# A nanobody interface with a Spo0A C-terminal domain-containing protein

## The starting interface

The starting design was a 124-residue nanobody set against the largely helical surface of a bacterial sporulation initiation factor Spo0A C-terminal domain-containing protein.

Target sequence: MKMEKILKKVARANGVTVKEVETEIQAAINEAWNNPPDDAAAVYQRKVPCMGEIPTPDEFIRFMANEIRINNQI

Starting nanobody: QVQLQESGGGLVQPGGSLRLSCAASGRTSVVLITGWFRQAPGKGREFVASISVIGDSTDYTDSVKGRFTISRDNAKNTMYLQMNNLKPEDTATYYCARLTPGGLRFIEENVDHWGQGTQVTVSS

Folding the sequences together gives this model.
């Protein structure tokens, strides 16, 4: 799946630019990973594949799209 | 500020259909997942359906699978819930919701914005 295409779709759906998507999503990821609301959230955060300690917007969005699709198949 | 406005609720006979709409206005952050919860009198709020904002992934609670369809019109910034073959147990206040930025699961605890709710009553 082409991540550039996904980012463009997210940007269009939110009425913003791709750069704005990346900036806003990274800020939201940083906040959520540094301040998980509960233990269940923290457990789910560890499931997100990422190269560093905190996911990039691409890694986060890819995980979210796949999680919804997996839940639908079963 | 963000406002979510539900519409399309009403009174319908069992077996009937309704189409709910959730229009979003204002904007504070990028959203990735939106969806619907419902609450019957005296019960907790339960998940009904969710959709990614790009519209390619959907999820439903088991009791509505095959009867309800969630969709999104990005040009109108509006989400829909088509409810077919309605049953008395579908009677509830239906709320549209959006996942908090950075959240992973579409659960009540991770919703950052709720609509005011629209009543759906299915009565014999």
């Amino acid at each position: 799946m082409k991540m550039e295409k996904i980012l463009k779709k997210v940007a269009r759906a939110n009425g913003v630019t791709v750069k704005e998507v990346e900036t806003e999503i990274q800020a939201a990821i940083n906040e959520a990973w540094n301040n998980p609301p509960d233990d269940a959230a923290a457990v789910y955060q560890r499931k997100v594949p990422c190269m560093g300690e905190i996911p990039t917007p691409d890694e986060f969005i890819r995980f979210m799209a796949n999680e919804i699709r997996i839940n639908n198949q079963i | 500020q963000v406002q979510l406005q539900e519409s399309g609720g009403g009174l319908v006979q069992p077996g009937g259909s309704l189409r709910l709409s959730c229009a979003a206005s204002g904007r504070t952050s990028v959203v990735l997942i939106t969806g619907w919860f419902r609450q019957a009198p005296g019960k907790g709020r339960e998940f009904v359906a969710s959709i990614s904002v790009i519209g390619d992934s959907t999820d439903y609670t088991d009791s509505v699978k095959g009867r309800f369809t969630i969709s999104r019109d990005n040009a109108k910034n509006t989400m829909y819930l088509q409810m077919n073959n309605l049953k008395p147990e579908d009677t509830a206040t239906y709320y549209c919701a959006r996942l908090t930025p950075g959240g992973l699961r579409f659960i009540e605890e991770n919703v950052d914005h709720w609509g005011q709710g629209t009543q759906v009553t299915v009565s014999s």

All structures were computed, and every statement about binding is a prediction from the modeled interface, not a measurement. Numbering is sequential along each chain and follows no antibody scheme. Residues belong to the binder unless assigned to the target.

In CDR1, L32 rested on target V10, I25, F60 and I61, and I33 on target M64 and I68. In CDR2, V53 met target A13, and I54 met target K9 and V10. CDR3 placed L104 in a mostly hydrophobic pocket formed by target W33, Y44, Q45, V48, F60, F63 and M64.

## CDR2 and position 102 of CDR3

Candidate 1 combined V53I, at the contact with target A13, and G102A, where glycine grazed target A28, A32, W33 and F60. Predicted affinity decreased. No reliable pose emerged, so contacts could not explain the loss.

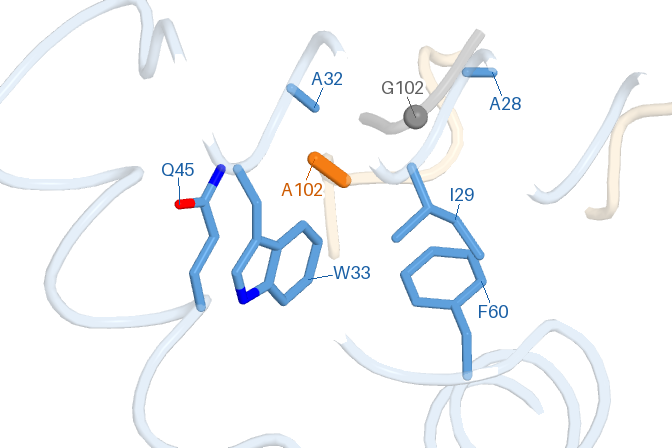
G102A beside target A28, I29, A32 and F60, with the old side chain gray, the new one orange and target residues blue. In every panel, a dashed line is a polar contact in that particular model; a bond that most other predictions lack is treated as absent in the text.

Candidate 2 carried S52K, D59L and G102F. In CDR2, S52 had brushed target I68, and D59 had brushed target I68, N71 and N72. Predicted affinity fell sharply, and the starting design remained the running best. The binder could not be placed with confidence. Phenylalanine may have been too bulky at 102, although its effect was not isolated.

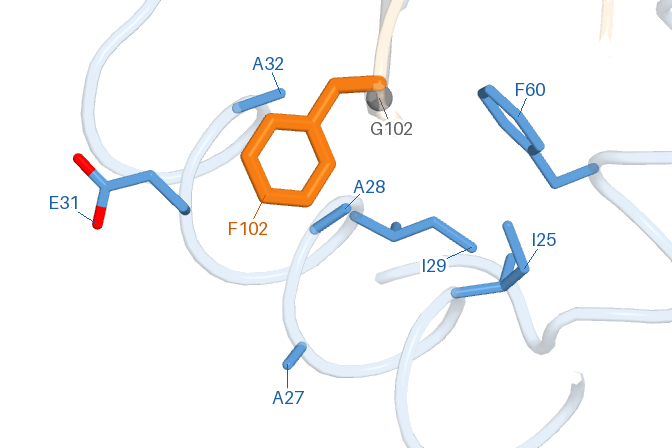
G102F laid onto the earlier pose, near target I25, A28, I29, A32 and F60.

Candidate 3 introduced G55N alone, at a CDR2 glycine with no persistent target contact. The mutation was expected to enhance affinity and was carried forward. N55 formed a hydrogen bond to the backbone of target A65, and I54 gained contact with target M64. These gains probably outweighed the loss of contacts from V53 to target A13 and from T58 to target N72.

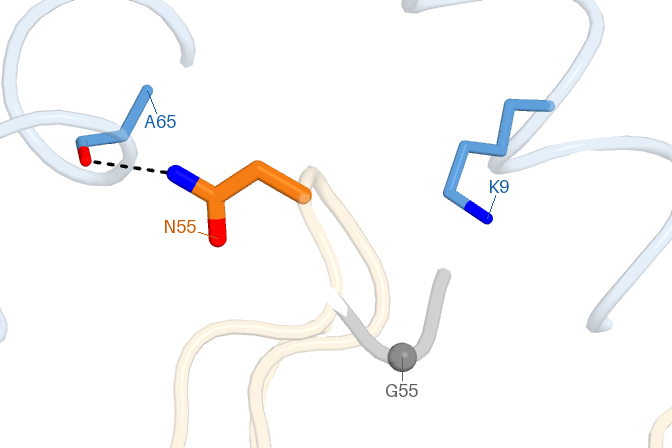
G55N near target K9 and A65, with the old binder laid onto the new pose.

## CDR3 and the hydrophobic pocket

Candidate 4 combined I54V, G102A and L104I. I54 now lay against target I61, M64 and A65, G102 skimmed the helix around target A28, and L104 occupied the pocket. Predicted affinity increased, making this the running best. V54 retained target M64 and A65, while I104 met target Y44, F60, F63 and M64. A102 settled against target A28 and I29, and neighboring P101 against target I25 and A28. The added methyl and branched isoleucine may together have seated CDR3 more closely.

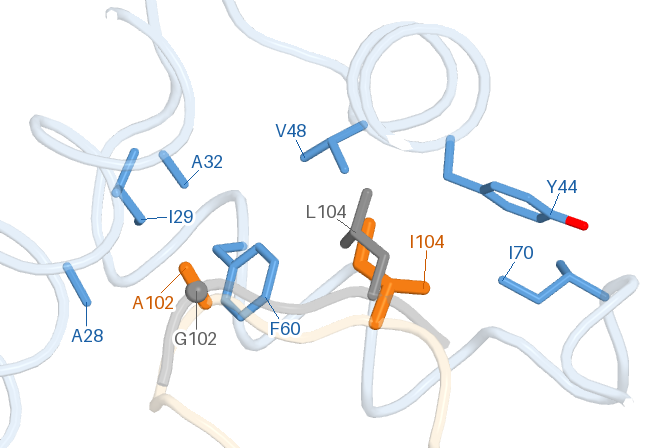
L104I and G102A among target A28, I29, Y44, V48 and F60.

Candidate 5 changed CDR3 with F106L and E109S. F106 had only grazed target N72, and E109 had no steady partner. The pair was expected to reduce affinity. L106 brushed target N71, S109 hydrogen-bonded to target D38, and V30 lost contact with target I25. The new bond apparently did not offset the other changes.

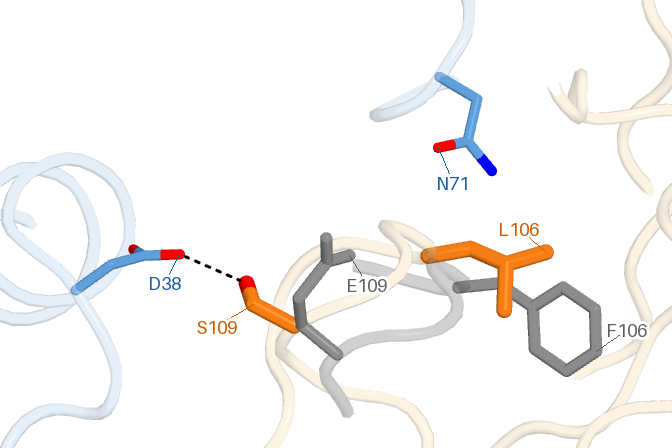
E109S and F106L beside target D38 and N71.

Candidate 6 joined V53I, where the backbone bonded to target K9, with the reversions A102G and I104L at the CDR3 helix and pocket contacts. Predicted affinity declined. I53 added contacts with target V10 and A13, but G102 touched the helix only lightly and P101 lost target I25. This suggested that close packing at 101 and 102 mattered, without isolating it.

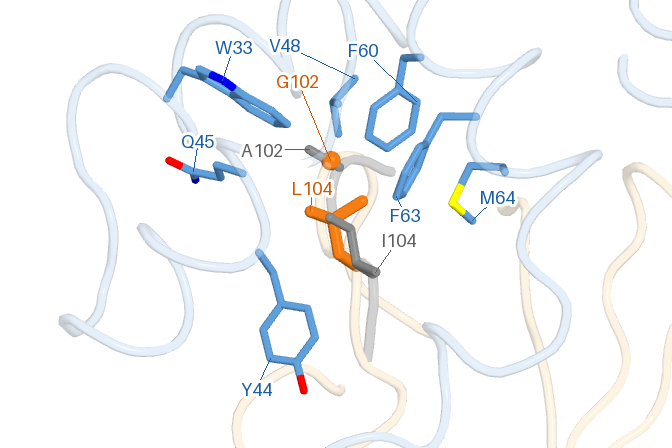
I104L and A102G with target W33, Y44, V48, F60 and F63.

In candidate 7, P101Q replaced the proline against target I25 and A28, and I104Y replaced the pocket isoleucine. A large decrease in predicted affinity followed, with no dependable pose. Both mutations put larger, more polar groups at nonpolar contacts, a plausible cause.

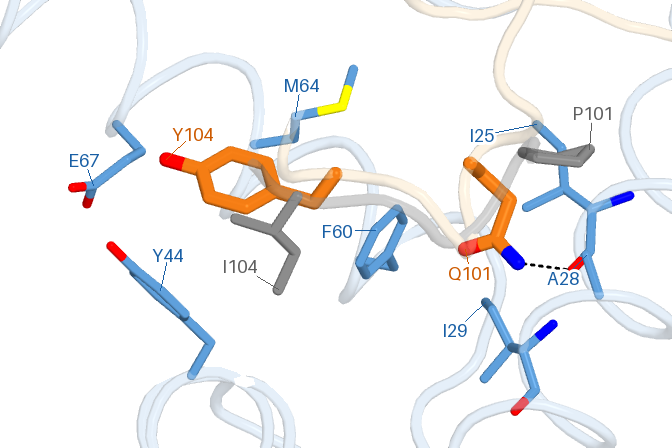
I104Y and P101Q near target I25, A28, Y44, F60 and M64.

Candidate 8 paired I104V in the pocket with T28I in CDR1, where threonine lightly touched target N14 and E24. It was expected to reduce affinity greatly, and candidate 4 remained the running best. Its placement was uncertain. Valine may have underfilled the pocket, though T28I could also have contributed.

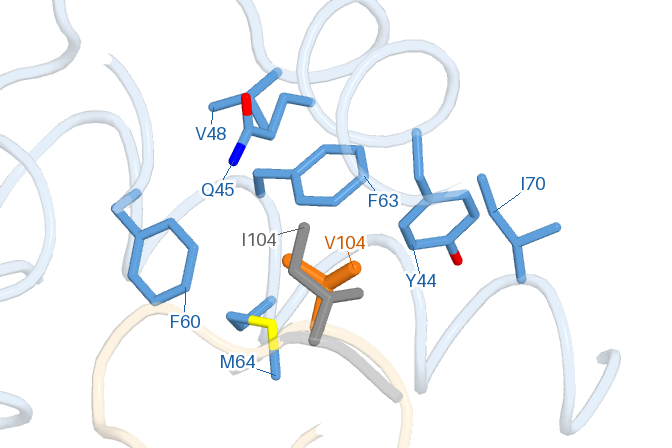
I104V among target Y44, V48, F60, F63 and M64.

## CDR1 and the charged positions

Candidate 9 carried L32Y, R98G and F106Y. L32 had rested on target V10, I25 and F60, while R98 and F106 in CDR3 grazed target N14 and N72, respectively. Predicted affinity dropped steeply, and no trustworthy complex resulted. Tyrosine may have crowded the site at 32, or glycine may have loosened the base of CDR3.

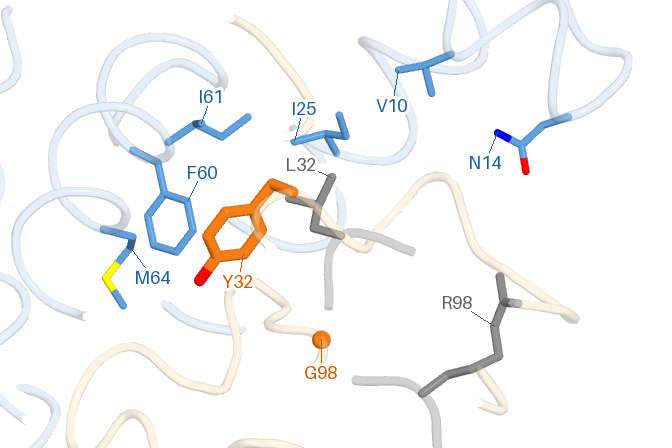
L32Y and R98G near target V10, N14, I25 and F60.

Candidate 10 combined T28L, near target N14 and E24, with D56W, at a CDR2 aspartate that formed a salt bridge with target K9. Predicted affinity was far lower. The pose was unresolved, but tryptophan cannot supply that charge pair, which may explain part of the loss.

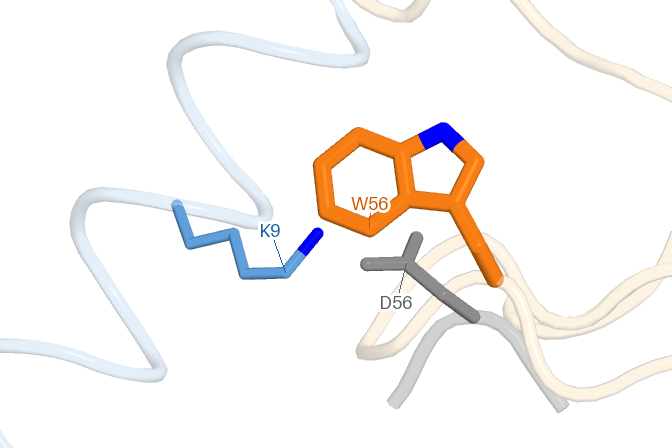
D56W laid onto the earlier pose beside target K9.

Candidate 11 introduced V53L, R105L and E109S. The V53 backbone had bonded to target K9, R105 in CDR3 had leaned on target Y44, and E109 had no stable contact. Predicted affinity rose, and all three mutations entered the running best. L53 kept the backbone bond, L105 touched target A40 and Y44, and S109 hydrogen-bonded to target D38. Leucine plausibly suited the aromatic surface, and serine removed a negative charge near an aspartate. E109S had also appeared in candidate 5, however, so it could not take sole credit.

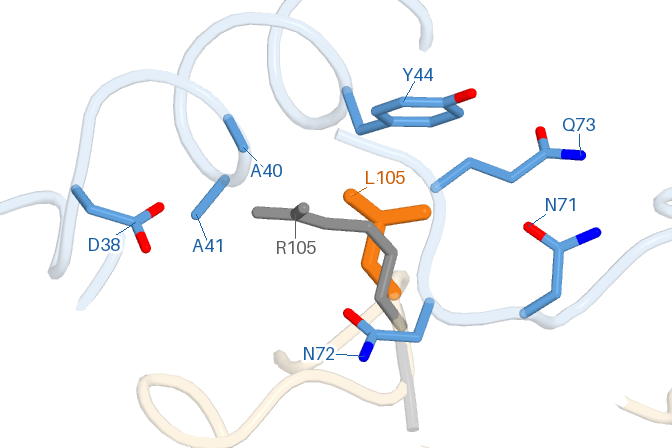
R105L near target D38, A40, A41 and Y44.

## The loops around the target's C-terminal segment

Candidate 12 carried N55K and P101S. By now N55 bonded to the backbone of target M64, A65 and E67, and P101 still lay against target I25 and A28. The pair was expected to reduce affinity substantially. Of those bonds, K55 kept only the one to target E67, while S101 lost target A28 and I104 lost target M64. Lysine probably matched the end of the target helix less well than the short amide, and serine offered less nonpolar surface.

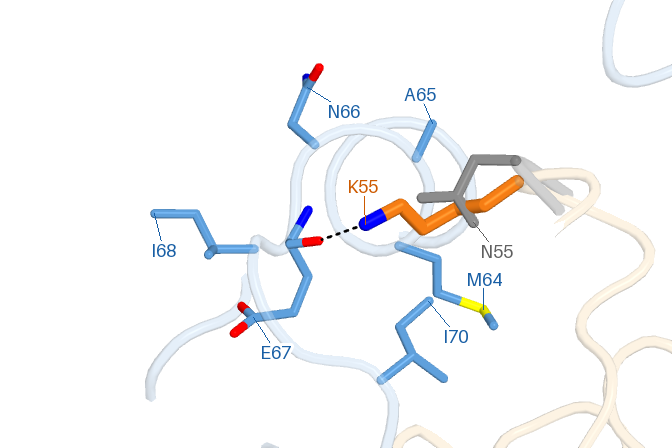
N55K beside target M64, A65, N66 and E67.

Candidate 13 made F106L alone, at a residue with no steady target contact in the running best. Predicted affinity decreased sharply. L106 reached target I70, but N55 no longer rested against target A65, nor I104 against target M64. The phenylalanine may have supported the loop shape that positioned other residues.

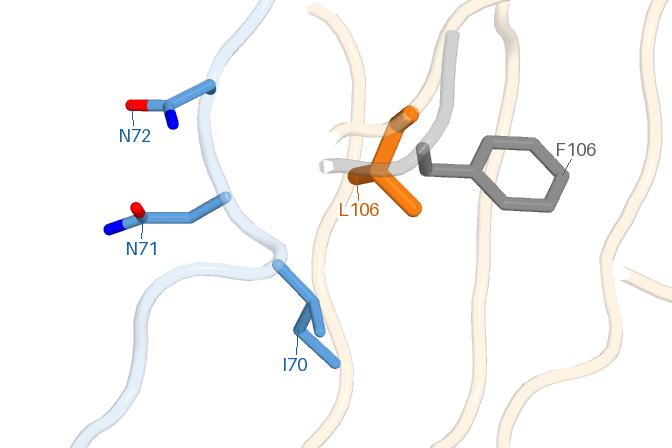
F106L near target I70, N71 and N72.

Candidate 14 combined F106L with S29K and I33L in CDR1. S29 had grazed target N14 and E24, and I33 had contacted target M64. The predicted loss of affinity was large. K29 remained peripheral, neither new leucine held a contact, and CDR2 lost packing against target M64 and A65. F106L alone could have accounted for the result.

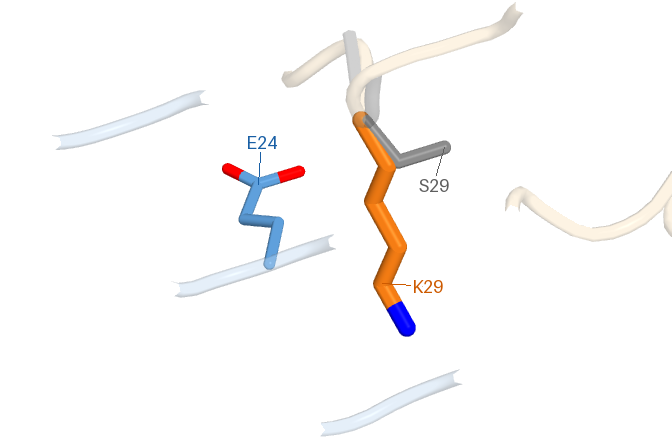
S29K beside target E24.

Candidate 15 changed CDR3 through T100S, G103A and F106L. Of the old residues, only G103 made even light contact, with target F60 and M64. Predicted affinity again fell markedly. S100 and A103 gained no partners, and L106 met target N72, while I104 lost target M64 and S109 lost its bond to target D38. F106L was again a likely contributor.

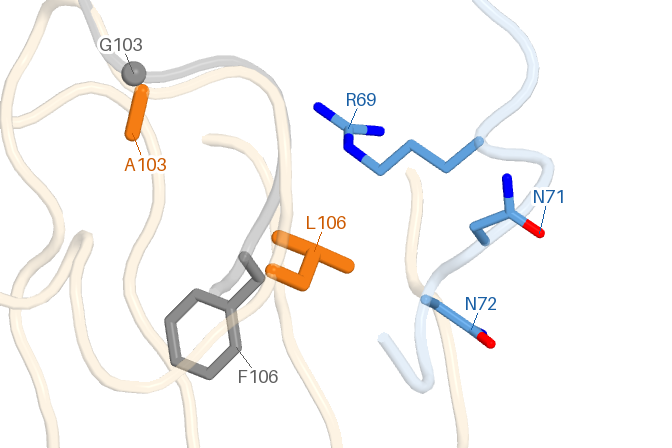
F106L and G103A with target R69, N71 and N72.

Candidate 16 paired I33L, at the contact with target M64, and D112A, at a CDR3 position without a regular partner. It was expected to enhance affinity and replaced candidate 11 as the running best. L33 lay against target R69, while A112 remained unengaged. L53 gained target A13, and both D59 and the F106 backbone gained hydrogen bonds to target N72. Closer engagement of the target's tail may explain the gain, though neither mutation was tested alone.

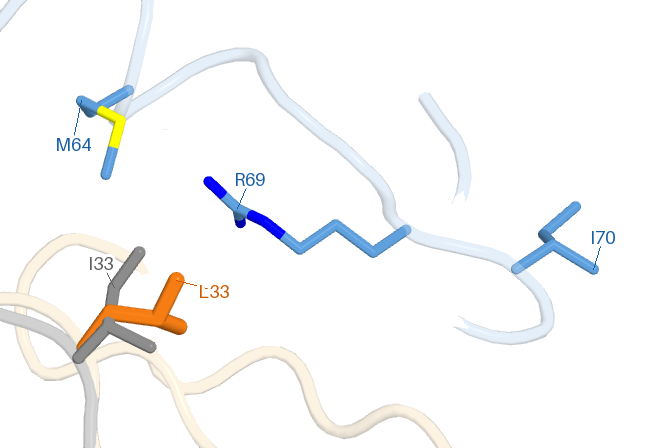
I33L near target M64, R69 and I70.

Candidate 17 combined G103A and I107T in CDR3. G103 had brushed target M64, and I107 had skimmed target D38, A40, A41 and N72. Predicted affinity decreased. Both new residues made only glancing contacts, while L32 lost target I61, L53 its bond to target K9, and D59 its contact with target I70. The changes may have shifted the wider interface.

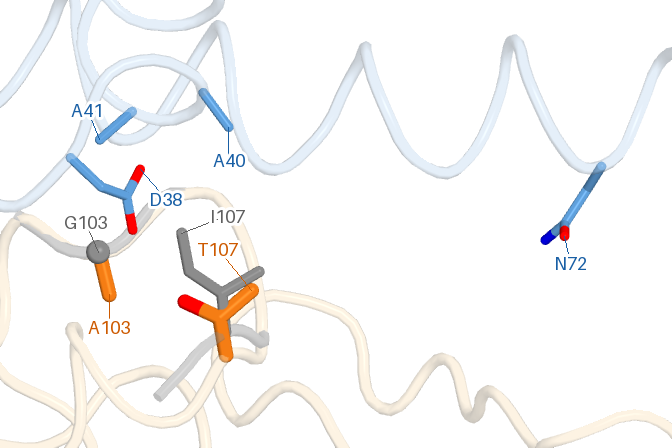
I107T and G103A with target D38, A40, A41 and N72.

## The assembled interface

Candidate 16 was the best design overall, with predicted affinity far above that of the start. It carried I33L, V53L, I54V, G55N, G102A, L104I, R105L, E109S and D112A, and its interface was modeled with confidence.

Final nanobody: QVQLQESGGGLVQPGGSLRLSCAASGRTSVVLLTGWFRQAPGKGREFVASISLVNDSTDYTDSVKGRFTISRDNAKNTMYLQMNNLKPEDTATYYCARLTPAGILFIESNVAHWGQGTQVTVSS

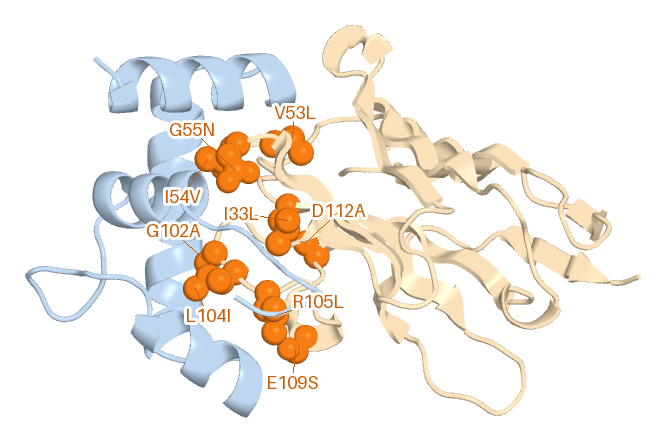
The whole final complex, with the target pale blue, the binder pale orange and side chains that differ from the start as orange spheres.

The predictions favored closely fitted aliphatic side chains on the target's helices: L32 against target V10, I25 and F60, P101 and A102 around target A28, I104 among target Y44, F60 and F63, and L105 beside target Y44. Around this core they favored short polar groups, with N55 bonding to the backbone of target M64, A65 and E67, D56 pairing with target K9, and S109 meeting target D38. L33, D59 and the F106 backbone held the target's tail.

The predictions disfavored leucine in place of F106, even where the ring seemed uninvolved. They also disfavored candidates with aromatic residues at 32, 56, 102 or 104, valine at 104, polar replacements at 101, larger aliphatic residues at 28, or lysine at 55. Only G55N and F106L were tested singly, so the best-supported preferences were asparagine over glycine at 55 and phenylalanine over leucine at 106.